# Antibody Fv variants against EHMT1

The target is histone-lysine N-methyltransferase EHMT1 from Portunus trituberculatus.

Target sequence: MESSHPGNADELTGAMMKEKVTEELIIAVREGDEACMMLALTKDARPEVTVSNNAGKSECLVCIAATEGHDHLLPHLLQAGLSIEGGGTTDRTPLMLAAEKGHTLTVKALLTLGANSLKTDSGGKTVVVVTLVSRGYYR

Starting Fv, with VH and VL each numbered sequentially: VH: EVQLLESGGGLVRPGGSLRLSCAASEFTFSDYRMVWVRQAPGKGLEWVSAIRSDGSSTYYADSVKSRFTISRDNSKNTLYLQMNSLRAEDTAVYYCARPPRYNPGTLELWGRGTLVTVSS VL: QSVLTQPPSVSAAPGQKVAVSCSGSSSITEWMFISWYQQLPGTAPKLLIYDNNKRPSGIPDRFSGSKSGTSATLGITGLQTGDEADYYCGTLDPPNRRTVFGGGTRLTVL

Predicted complex (target, then binder):
Amino acid sequence: MESSHPGNADELTGAMMKEKVTEELIIAVREGDEACMMLALTKDARPEVTVSNNAGKSECLVCIAATEGHDHLLPHLLQAGLSIEGGGTTDRTPLMLAAEKGHTLTVKALLTLGANSLKTDSGGKTVVVVTLVSRGYYR
Amino acid sequence: EVQLLESGGGLVRPGGSLRLSCAASEFTFSDYRMVWVRQAPGKGLEWVSAIRSDGSSTYYADSVKSRFTISRDNSKNTLYLQMNSLRAEDTAVYYCARPPRYNPGTLELWGRGTLVTVSS
Amino acid sequence: QSVLTQPPSVSAAPGQKVAVSCSGSSSITEWMFISWYQQLPGTAPKLLIYDNNKRPSGIPDRFSGSKSGTSATLGITGLQTGDEADYYCGTLDPPNRRTVFGGGTRLTVL
């Protein structure tokens, strides 16, 4: 407990705060909390962060917002430099994730913002096929 | 006061090369994404290229892809644009610009520009 | 090719007001944030308005921005001869991750 030198403590404290506010950013995006999301970004959270999903793949914040149906967050996330096509190791685009969950307004928002409806997942399925399977129309 | 100053413009023949520099002062350069925008004589503004604050990702307009390379040296607070295989349509005033840290679609600080003329 | 459309010119007398429009070709303008830039003759552009309606420090409140649907508007009141400039709107183009600009509007103060 002898490291009282200001320079080292200040740098470590800054890195810990950045990770803390990045965790706050993730929570705000999952919750659809626009005000908390913007506050976290103002406090230097990392918008490029990825989070593991239930399949063990990583997903970006646009993917999370699409999965949760938070279309109102999309312009802010895109303005922060994130891709409309998503990111991480997942093979699903935000458009596919919103469609799979039945978030009709979020699907409309993503298409309006230029999402590519022709992209395919690792099994070669487009957003139309993903939607039909997930909602039980595939036969 | 916060400033961006471009240099390296000039006259070059088609097929030639130029390297533009943008010197940044009075702000923490390494915290910011940087952008190049150009303006052909009598024309509007055209986004050319962008680079992330740590240099890890670069982006280019289709019209300059493969010919131009954006880079930065954060230890010298300097942004660069290497322009190869120049064409007459690359003739423009080139501006460096700084977005806010969390809004790359907005360009809050602009340099004075440097003129590049490509002609025989 | 510009996603954003502006009138090529507008004019008004000193002391009056003008509006400069910026129309998206589609829904991107409805969702994304609009910025406005002033370029005085022979100078670099300067940010006037960001996030549709916010002014940076040092920009007087006679400059205002608004957005309704797919159209954004820059308003200028109390026109001065020093306001003669080109005015550009800009927005993020999310699929291509770049700033796109309108074609510009020349303001003349007569």
């Amino acid at each position: 407990m002898e490291s009282s030198h200001p320079g080292n403590a200040d740098e470590l404290t800054g890195a810990m705060m950045k990770e803390k506010v990045t965790e706050e950013l993730i929570i705000a995006v999952r919750e659809g909390d626009e005000a908390c999301m913007m506050l976290a970004l103002t406090k230097d959270a990392r918008p490029e962060v990825t989070v593991s999903n239930n399949a063990g793949k990583s997903e970006c914040l646009v993917c999370i917002a699409a999965t949760e149906g938070h279309d109102h967050l999309l312009p802010h996330l895109l303005q922060a430099g994130l891709s409309i096509e998503g990111g991480g190791t997942t093979d699903r685009t935000p458009l596919m994730l919103a469609a799979e969950k039945g978030h009709t307004l979020t699907v409309k928002a993503l298409l309006t913002l230029g999402a590519n409806s022709l992209k395919t997942d690792s099994g070669g399925k487009t957003v139309v096929v993903v939607t039909l399977v997930s909602r039980g129309y595939y036969r | 006061e916060v400033q961006l100053l471009e240099s390296g413009g000039g006259l070059v023949r088609p097929g030639g090369s130029l390297r533009l520099s943008c010197a940044a002062s009075e702000f923490t350069f390494s915290d910011y994404r940087m952008v190049w925008v150009r303006q052909a004589p009598g024309k509007g503004l055209e986004w050319v290229s962008a680079i992330r604050s740590d240099g890890s990702s670069t982006y280019y307009a289709d019209s300059v892809k493969s010919r131009f390379t954006i880079s930065r040296d954060n230890s010298k607070n300097t942004l660069y644009l290497q322009m190869n295989s120049l064409r007459a349509e690359d003739t423009a005033v080139y501006y460096c610009a700084r977005p806010p840290r969390y809004n790359p679609g907005t360009l809050e600080l602009w340099g004075r520009g440097t003129l590049v003329t490509v002609s025989s | 090719q510009s996603v954003l459309t502006q009138p090529p010119s507008v004019s008004a007398a000193p002391g009056q007001k003008v509006a400069v429009s910026c129309s998206g070709s589609s829904s991107i303008t409805e969702w994304m944030f609009i910025s406005w830039y002033q370029q005085l003759p022979g100078t670099a552009p300067k940010l006037l308005i960001y996030d549709n309606n916010k002014r940076p420090s040092g920009i007087p409140d006679r400059f205002s921005g608004s957005k309704s649907g797919t159209s954004a508007t820059l308003g200028i009141t109390g026109l001065q001869t020093g306001d003669e400039a080109d005015y550009y709107c800009g927005t993020l183009d999310p699929p291509n991750r770049r700033t796109v600009f309108g074609g510009g509007t020349r303001l003349t103060v007569l």

All structures and binding effects described here are predicted by computation, and none has been measured.

1. The first candidate combines VH D31E, VL W31Y and VL F33D. The starting design, which serves as the baseline, cannot be placed reliably on the target, so the old residues have no assignable contacts. The predicted effect is negative. The candidate's placement is equally uncertain, leaving no structural explanation, and the baseline stands.

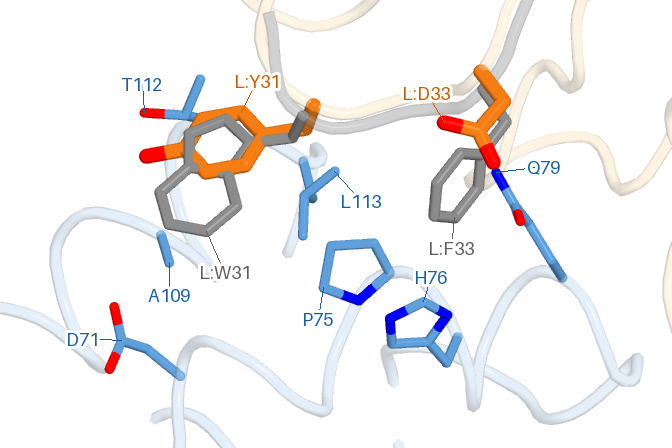
VL W31Y and F33D near target P75, H76, Q79 and L113, with old side chains gray, new ones orange and target residues blue. Throughout, dashed lines are the polar contacts of just the one model drawn; the description keeps to bonds found in a majority of the models.

2. VL S27G and VL W31Y, both in CDR-L1, again replace residues with no known partners. The pair is computed to be strongly favorable and becomes the baseline. A defined complex emerges, with VL Y31 lying against target helix residues A109, T112 and L113, and VL G27 grazing target T112. Tyrosine may fit this largely nonpolar surface better than the bulkier tryptophan, while glycine may let the loop settle. Neither can take sole credit, and W31Y was also part of candidate 1.

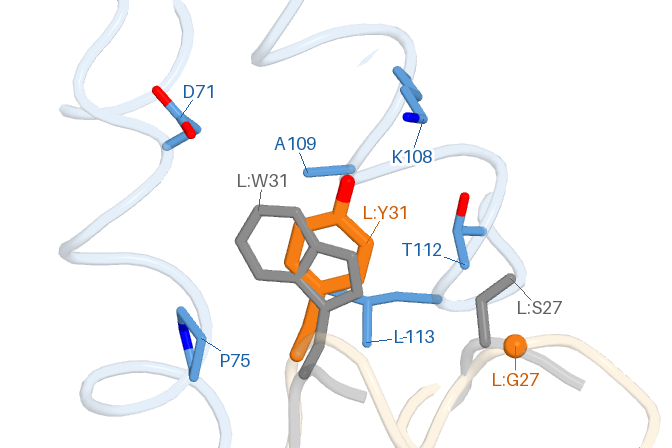
VL W31Y and S27G with target P75, A109, T112 and L113.

3. VH R101V replaces an arginine that forms a salt bridge with target D44. With it come VL L92A and VL P94G in CDR-L3, where the leucine touches target L78 and the proline touches target L78, I84 and L113. The set is predicted to weaken binding greatly, and the model no longer settles on a binding mode. Removing a charge pair, hydrophobic surface and proline's rigidity together is plausibly too much.

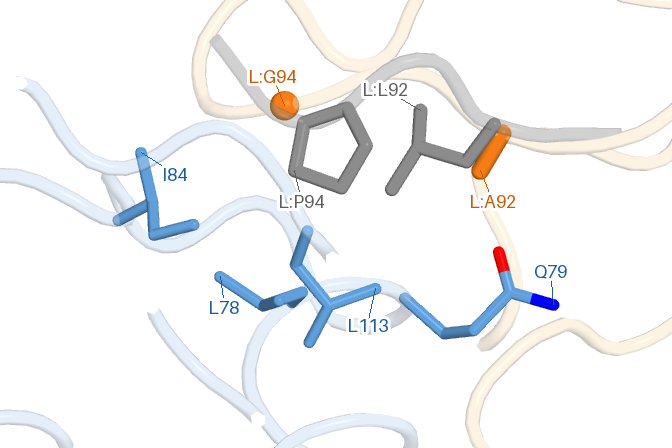
VL P94G and L92A, laid onto the baseline pose, with target L78, Q79, I84 and L113.

4. VH R101K changes only the CDR-H3 arginine paired with target D44. The predicted effect is neutral, and the baseline is kept. Lysine merely brushes target D44, and VL P94 loses contact with target L113. The salt bridge therefore seems dispensable, at least while the positive charge remains.

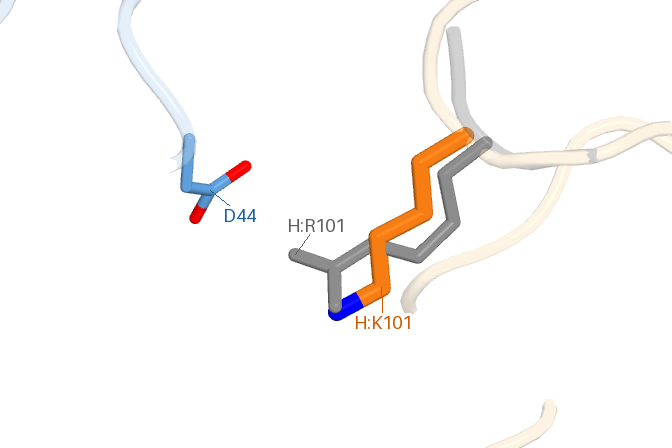
VH R101K beside target D44.

5. VH Y59W enlarges a CDR-H2 residue that has no persistent contact with the target. Predicted binding is essentially unchanged, and the mutation is not retained. Tryptophan finds no steady partner either, so its extra surface probably goes unused.

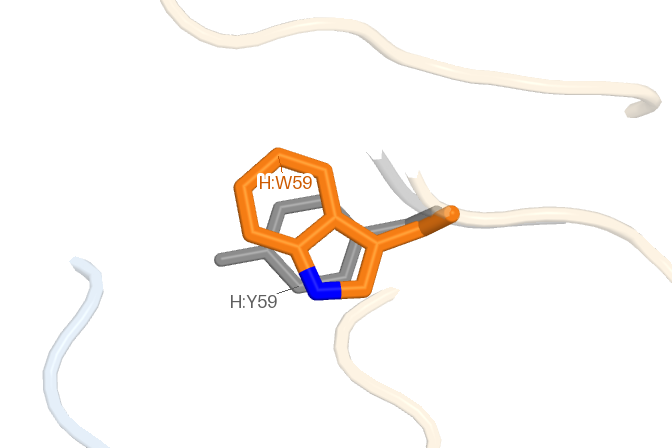
VH Y59W, with no target residue near enough to draw.

6. This candidate joins VH R101K, VH P104T and VL S26H. In the baseline, the arginine pairs with target D44, the proline rests against target Q79 and A80, and the serine skims target T112. The combination is predicted to strengthen binding, and all three mutations carry forward.

VH T104 hydrogen-bonds to the backbone of target Q79 through both its main chain and its side chain. VH K101 and VL H26 make only glancing contacts, while VH N103 loses its hydrogen bond to target Q79 and VL M32 leaves target L78. Threonine is the likeliest contributor, since it supplies the backbone NH and hydroxyl that proline lacks, but it is not tested alone.

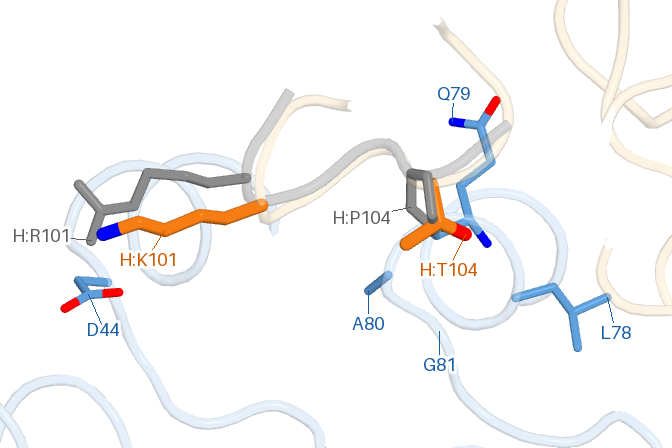
VH P104T and R101K with target D44, Q79, A80 and G81.

7. VH N103P and VL Y31H alter residues that lie against target Q79 and against target A109, T112 and L113, respectively. The pair is computed to be highly unfavorable, with no dependable placement of the Fv. Proline may distort CDR-H3 next to VH T104, and the smaller, more polar histidine may cover the helix poorly.

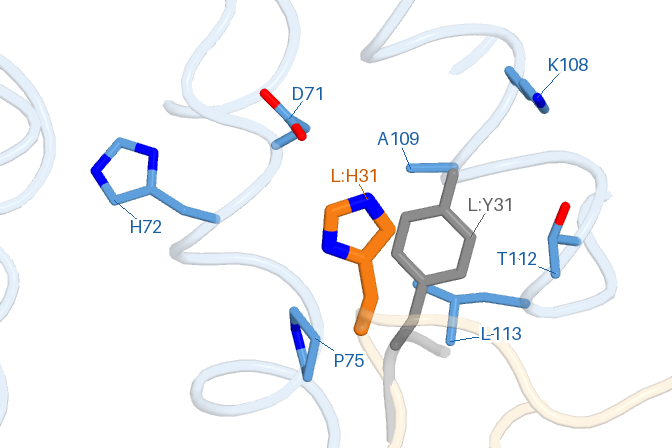
VL Y31H with target P75, A109, T112 and L113.

8. The mutations are VH K101G, VH Y102W and VL F33Q. The lysine lightly touches target D44, the tyrosine meets target T42, and the phenylalanine spans target P75, H76 and Q79. The predicted effect is negative, so the baseline holds. VH W102 spreads over target M38, L41 and T42, but VH G101 has no lasting contact and VL Q33 keeps only target Q79. Losses at those positions may outweigh the broader aromatic contact, or tryptophan may itself fit poorly.

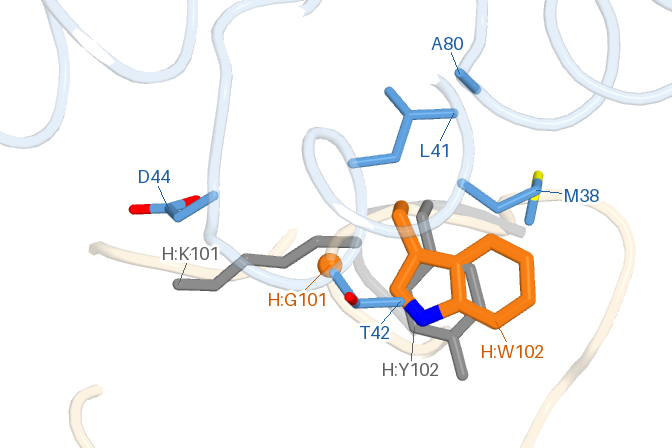
VH Y102W and K101G with target M38, L41, T42 and D44.

9. VL Y31R, F33L and R97Y are made together. The tyrosine covers target A109, T112 and L113, and the phenylalanine covers target P75, H76 and Q79. The arginine hydrogen-bonds to the backbone of target G81 and leans on target S83. The candidate is predicted to weaken binding and is set aside.

VL R31 loses target T112, VL L33 loses target P75 but gains a main-chain hydrogen bond to target Q79, and VL Y97 keeps only target S83. Elsewhere, VL P95 leaves target L113, VH Y102 reaches target M38, and VH D31 nears the like-charged target D44. Thinner helix coverage and the missing bond to target G81 are plausible costs.

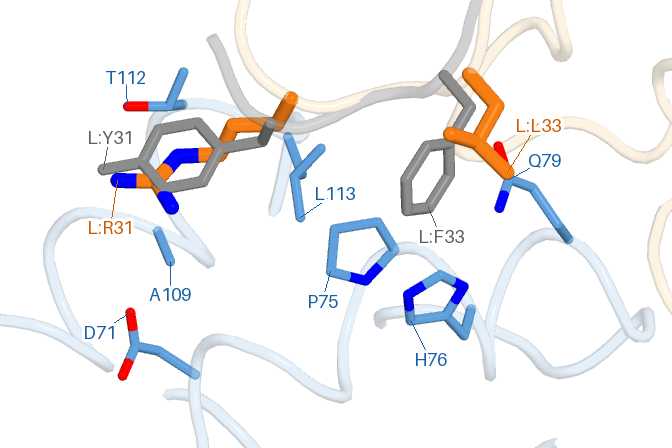
VL Y31R and F33L with target P75, H76, Q79, T112 and L113.

10. VH N103K, VL Y31V and VL L92V replace the asparagine beside target Q79, the tyrosine over target A109, T112 and L113, and the leucine against target L78 and Q79. The predicted effect is strongly negative. VH K103 only skims target M38 and Q79, VL V31 loses target A109, and VL V92 loses target L78. VL M32 shifts from target Q79 to L78 and VH Y102 gains target L41, evidently without compensating. The valines are probably too short for these surfaces, although the lysine may share the blame.

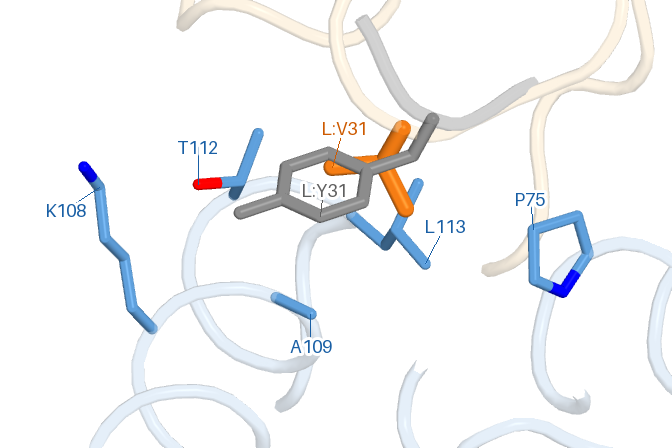
VL Y31V with target P75, A109, T112 and L113.

11. VH G105Q adds a side chain where glycine just grazes target Q79. The change is computed to be neutral and is not adopted. Glutamine lies against target Q79 and hydrogen-bonds to it, while VL P95 loses target L113. That loss, or the cost of ordering and desolvating a flexible polar side chain, may cancel the new bond.

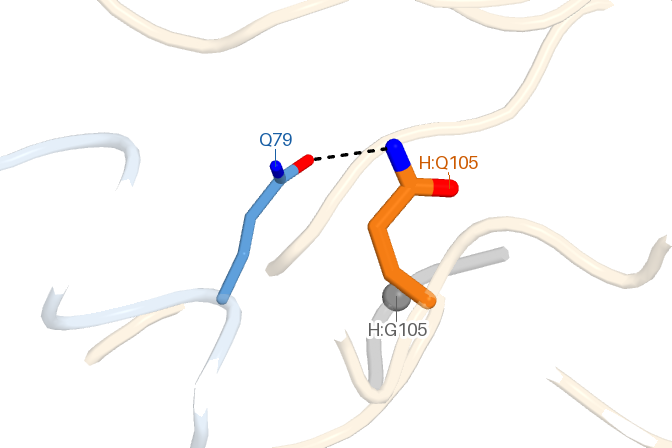
VH G105Q beside target Q79.

12. VH K101R, VH T104S and VL P94F change the lysine near target D44, the threonine bonded to the backbone of target Q79, and the proline against target L78 and I84. Together they are predicted to weaken binding sharply, and the pose becomes uncertain. Arginine was tolerated earlier and serine keeps a hydroxyl, so suspicion falls mainly on phenylalanine, which could crowd the site or loosen CDR-L3. This remains an inference.

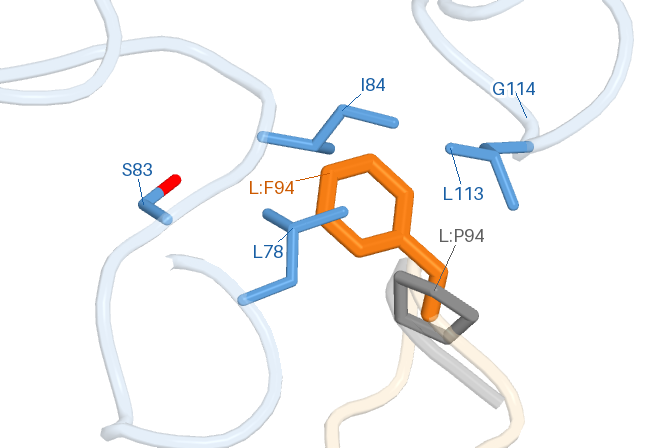
VL P94F, laid onto the baseline pose, with target L78, I84 and L113.

13. VL L92Q and VL P94R replace the leucine touching target L78 and Q79 and the proline touching target L78 and I84. The pair is computed to be very unfavorable, and no reliable complex results. Polar and charged groups probably suit this hydrophobic patch poorly, because burying them sheds water without offering partners in return.

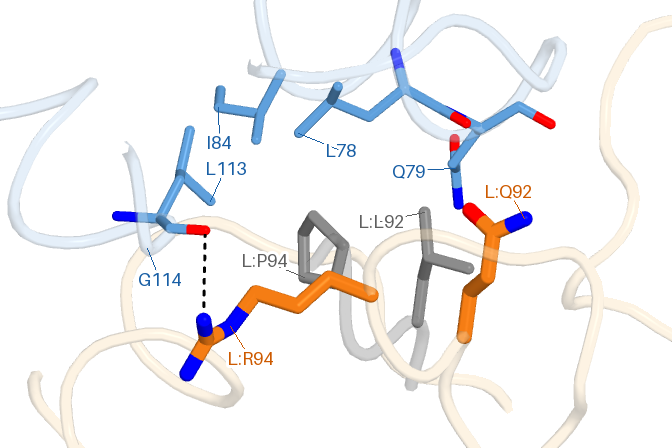
VL L92Q and P94R with target L78, Q79, I84 and L113.

14. VL F33D alone replaces the ring lying across target P75, H76 and Q79. The predicted effect is positive, and this candidate becomes the baseline. Aspartate gives up target P75 and H76 but sits against target Q79, hydrogen-bonding to it through both side chain and backbone. VH Y102 gains target M38, and VH D31 approaches target D44 despite their like charges.

A short hydrogen-bond acceptor seems to suit target Q79, as neither glutamine nor leucine made that side-chain bond. The same mutation appeared in candidate 1, so its benefit may depend on the surrounding residues.

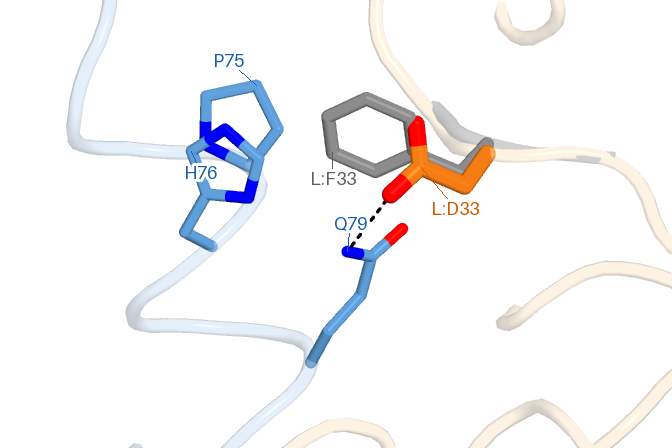
VL F33D with target P75, H76 and Q79.

15. VH G105S revisits the glycine at the edge of target Q79. No appreciable change in binding is predicted, and glycine stays. Serine makes the same faint contact, while VH T104 now touches target A80. Like the glutamine result, this suggests a tolerant position with little to offer.

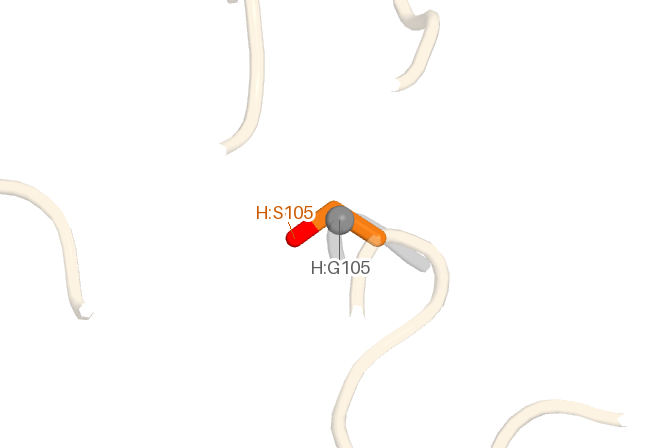
VH G105S, with no target residue close enough to appear.

16. VL D33F and VL R97G remove the aspartate bonded to target Q79 and the arginine that engages target G81 and S83. The pair is predicted to weaken binding substantially and is dropped. VL F33 returns to target P75, H76 and Q79 without the hydrogen bonds, and VL G97 has no stable contact. The loss is larger than the gain in candidate 14, suggesting that the arginine also matters.

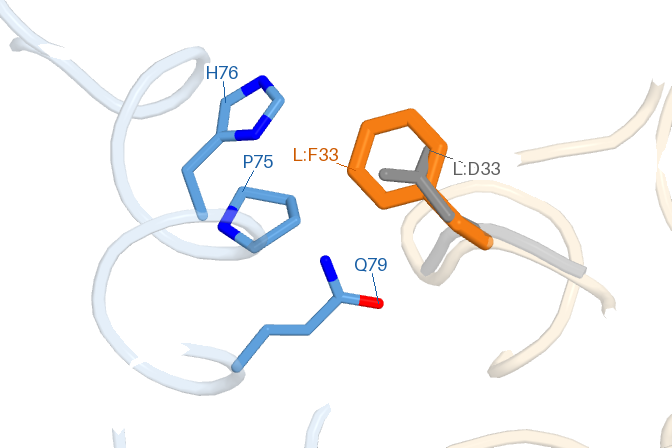
VL D33F with target P75, H76 and Q79.

The best design is candidate 14, computed to be far more favorable than the start and to have a confidently modelled interface. It carries VH R101K and P104T with VL S26H, S27G, W31Y and F33D.

Final sequence: VH: EVQLLESGGGLVRPGGSLRLSCAASEFTFSDYRMVWVRQAPGKGLEWVSAIRSDGSSTYYADSVKSRFTISRDNSKNTLYLQMNSLRAEDTAVYYCARPPKYNTGTLELWGRGTLVTVSS VL: QSVLTQPPSVSAAPGQKVAVSCSGSHGITEYMDISWYQQLPGTAPKLLIYDNNKRPSGIPDRFSGSKSGTSATLGITGLQTGDEADYYCGTLDPPNRRTVFGGGTRLTVL

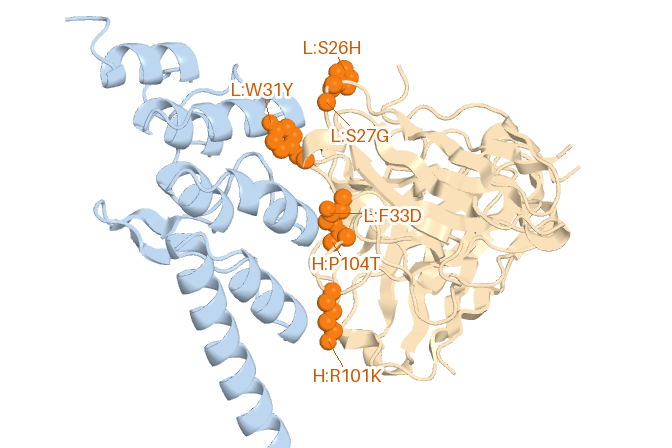
The whole final complex, with the target pale blue, the binder pale orange and side chains that differ from the start as orange spheres.

The predictions favor a binder that covers the target's nonpolar helical surface and surrounds target Q79 with short polar groups. Tyrosine at VL 31 covers target P75, A109, T112 and L113, assisted by VL M32. In CDR-L3, VL L92, P94 and P95 provide compact hydrophobic contact across target L78, L113 and G114. Aspartate at VL 33 and threonine at VH 104 hydrogen-bond to target Q79, with VH N103 alongside. Arginine at VL 97 reaches the backbone of target G81, and VH Y102 meets target M38.

The predictions argue against smaller or charged replacements for VL Y31, against shortening VL L92 or making it polar, and against replacing VL P94 or R97, although all these changes were tested alongside others. They show little to gain from the substitutions tried at VH 59 and VH 105, and no need for a salt bridge to target D44.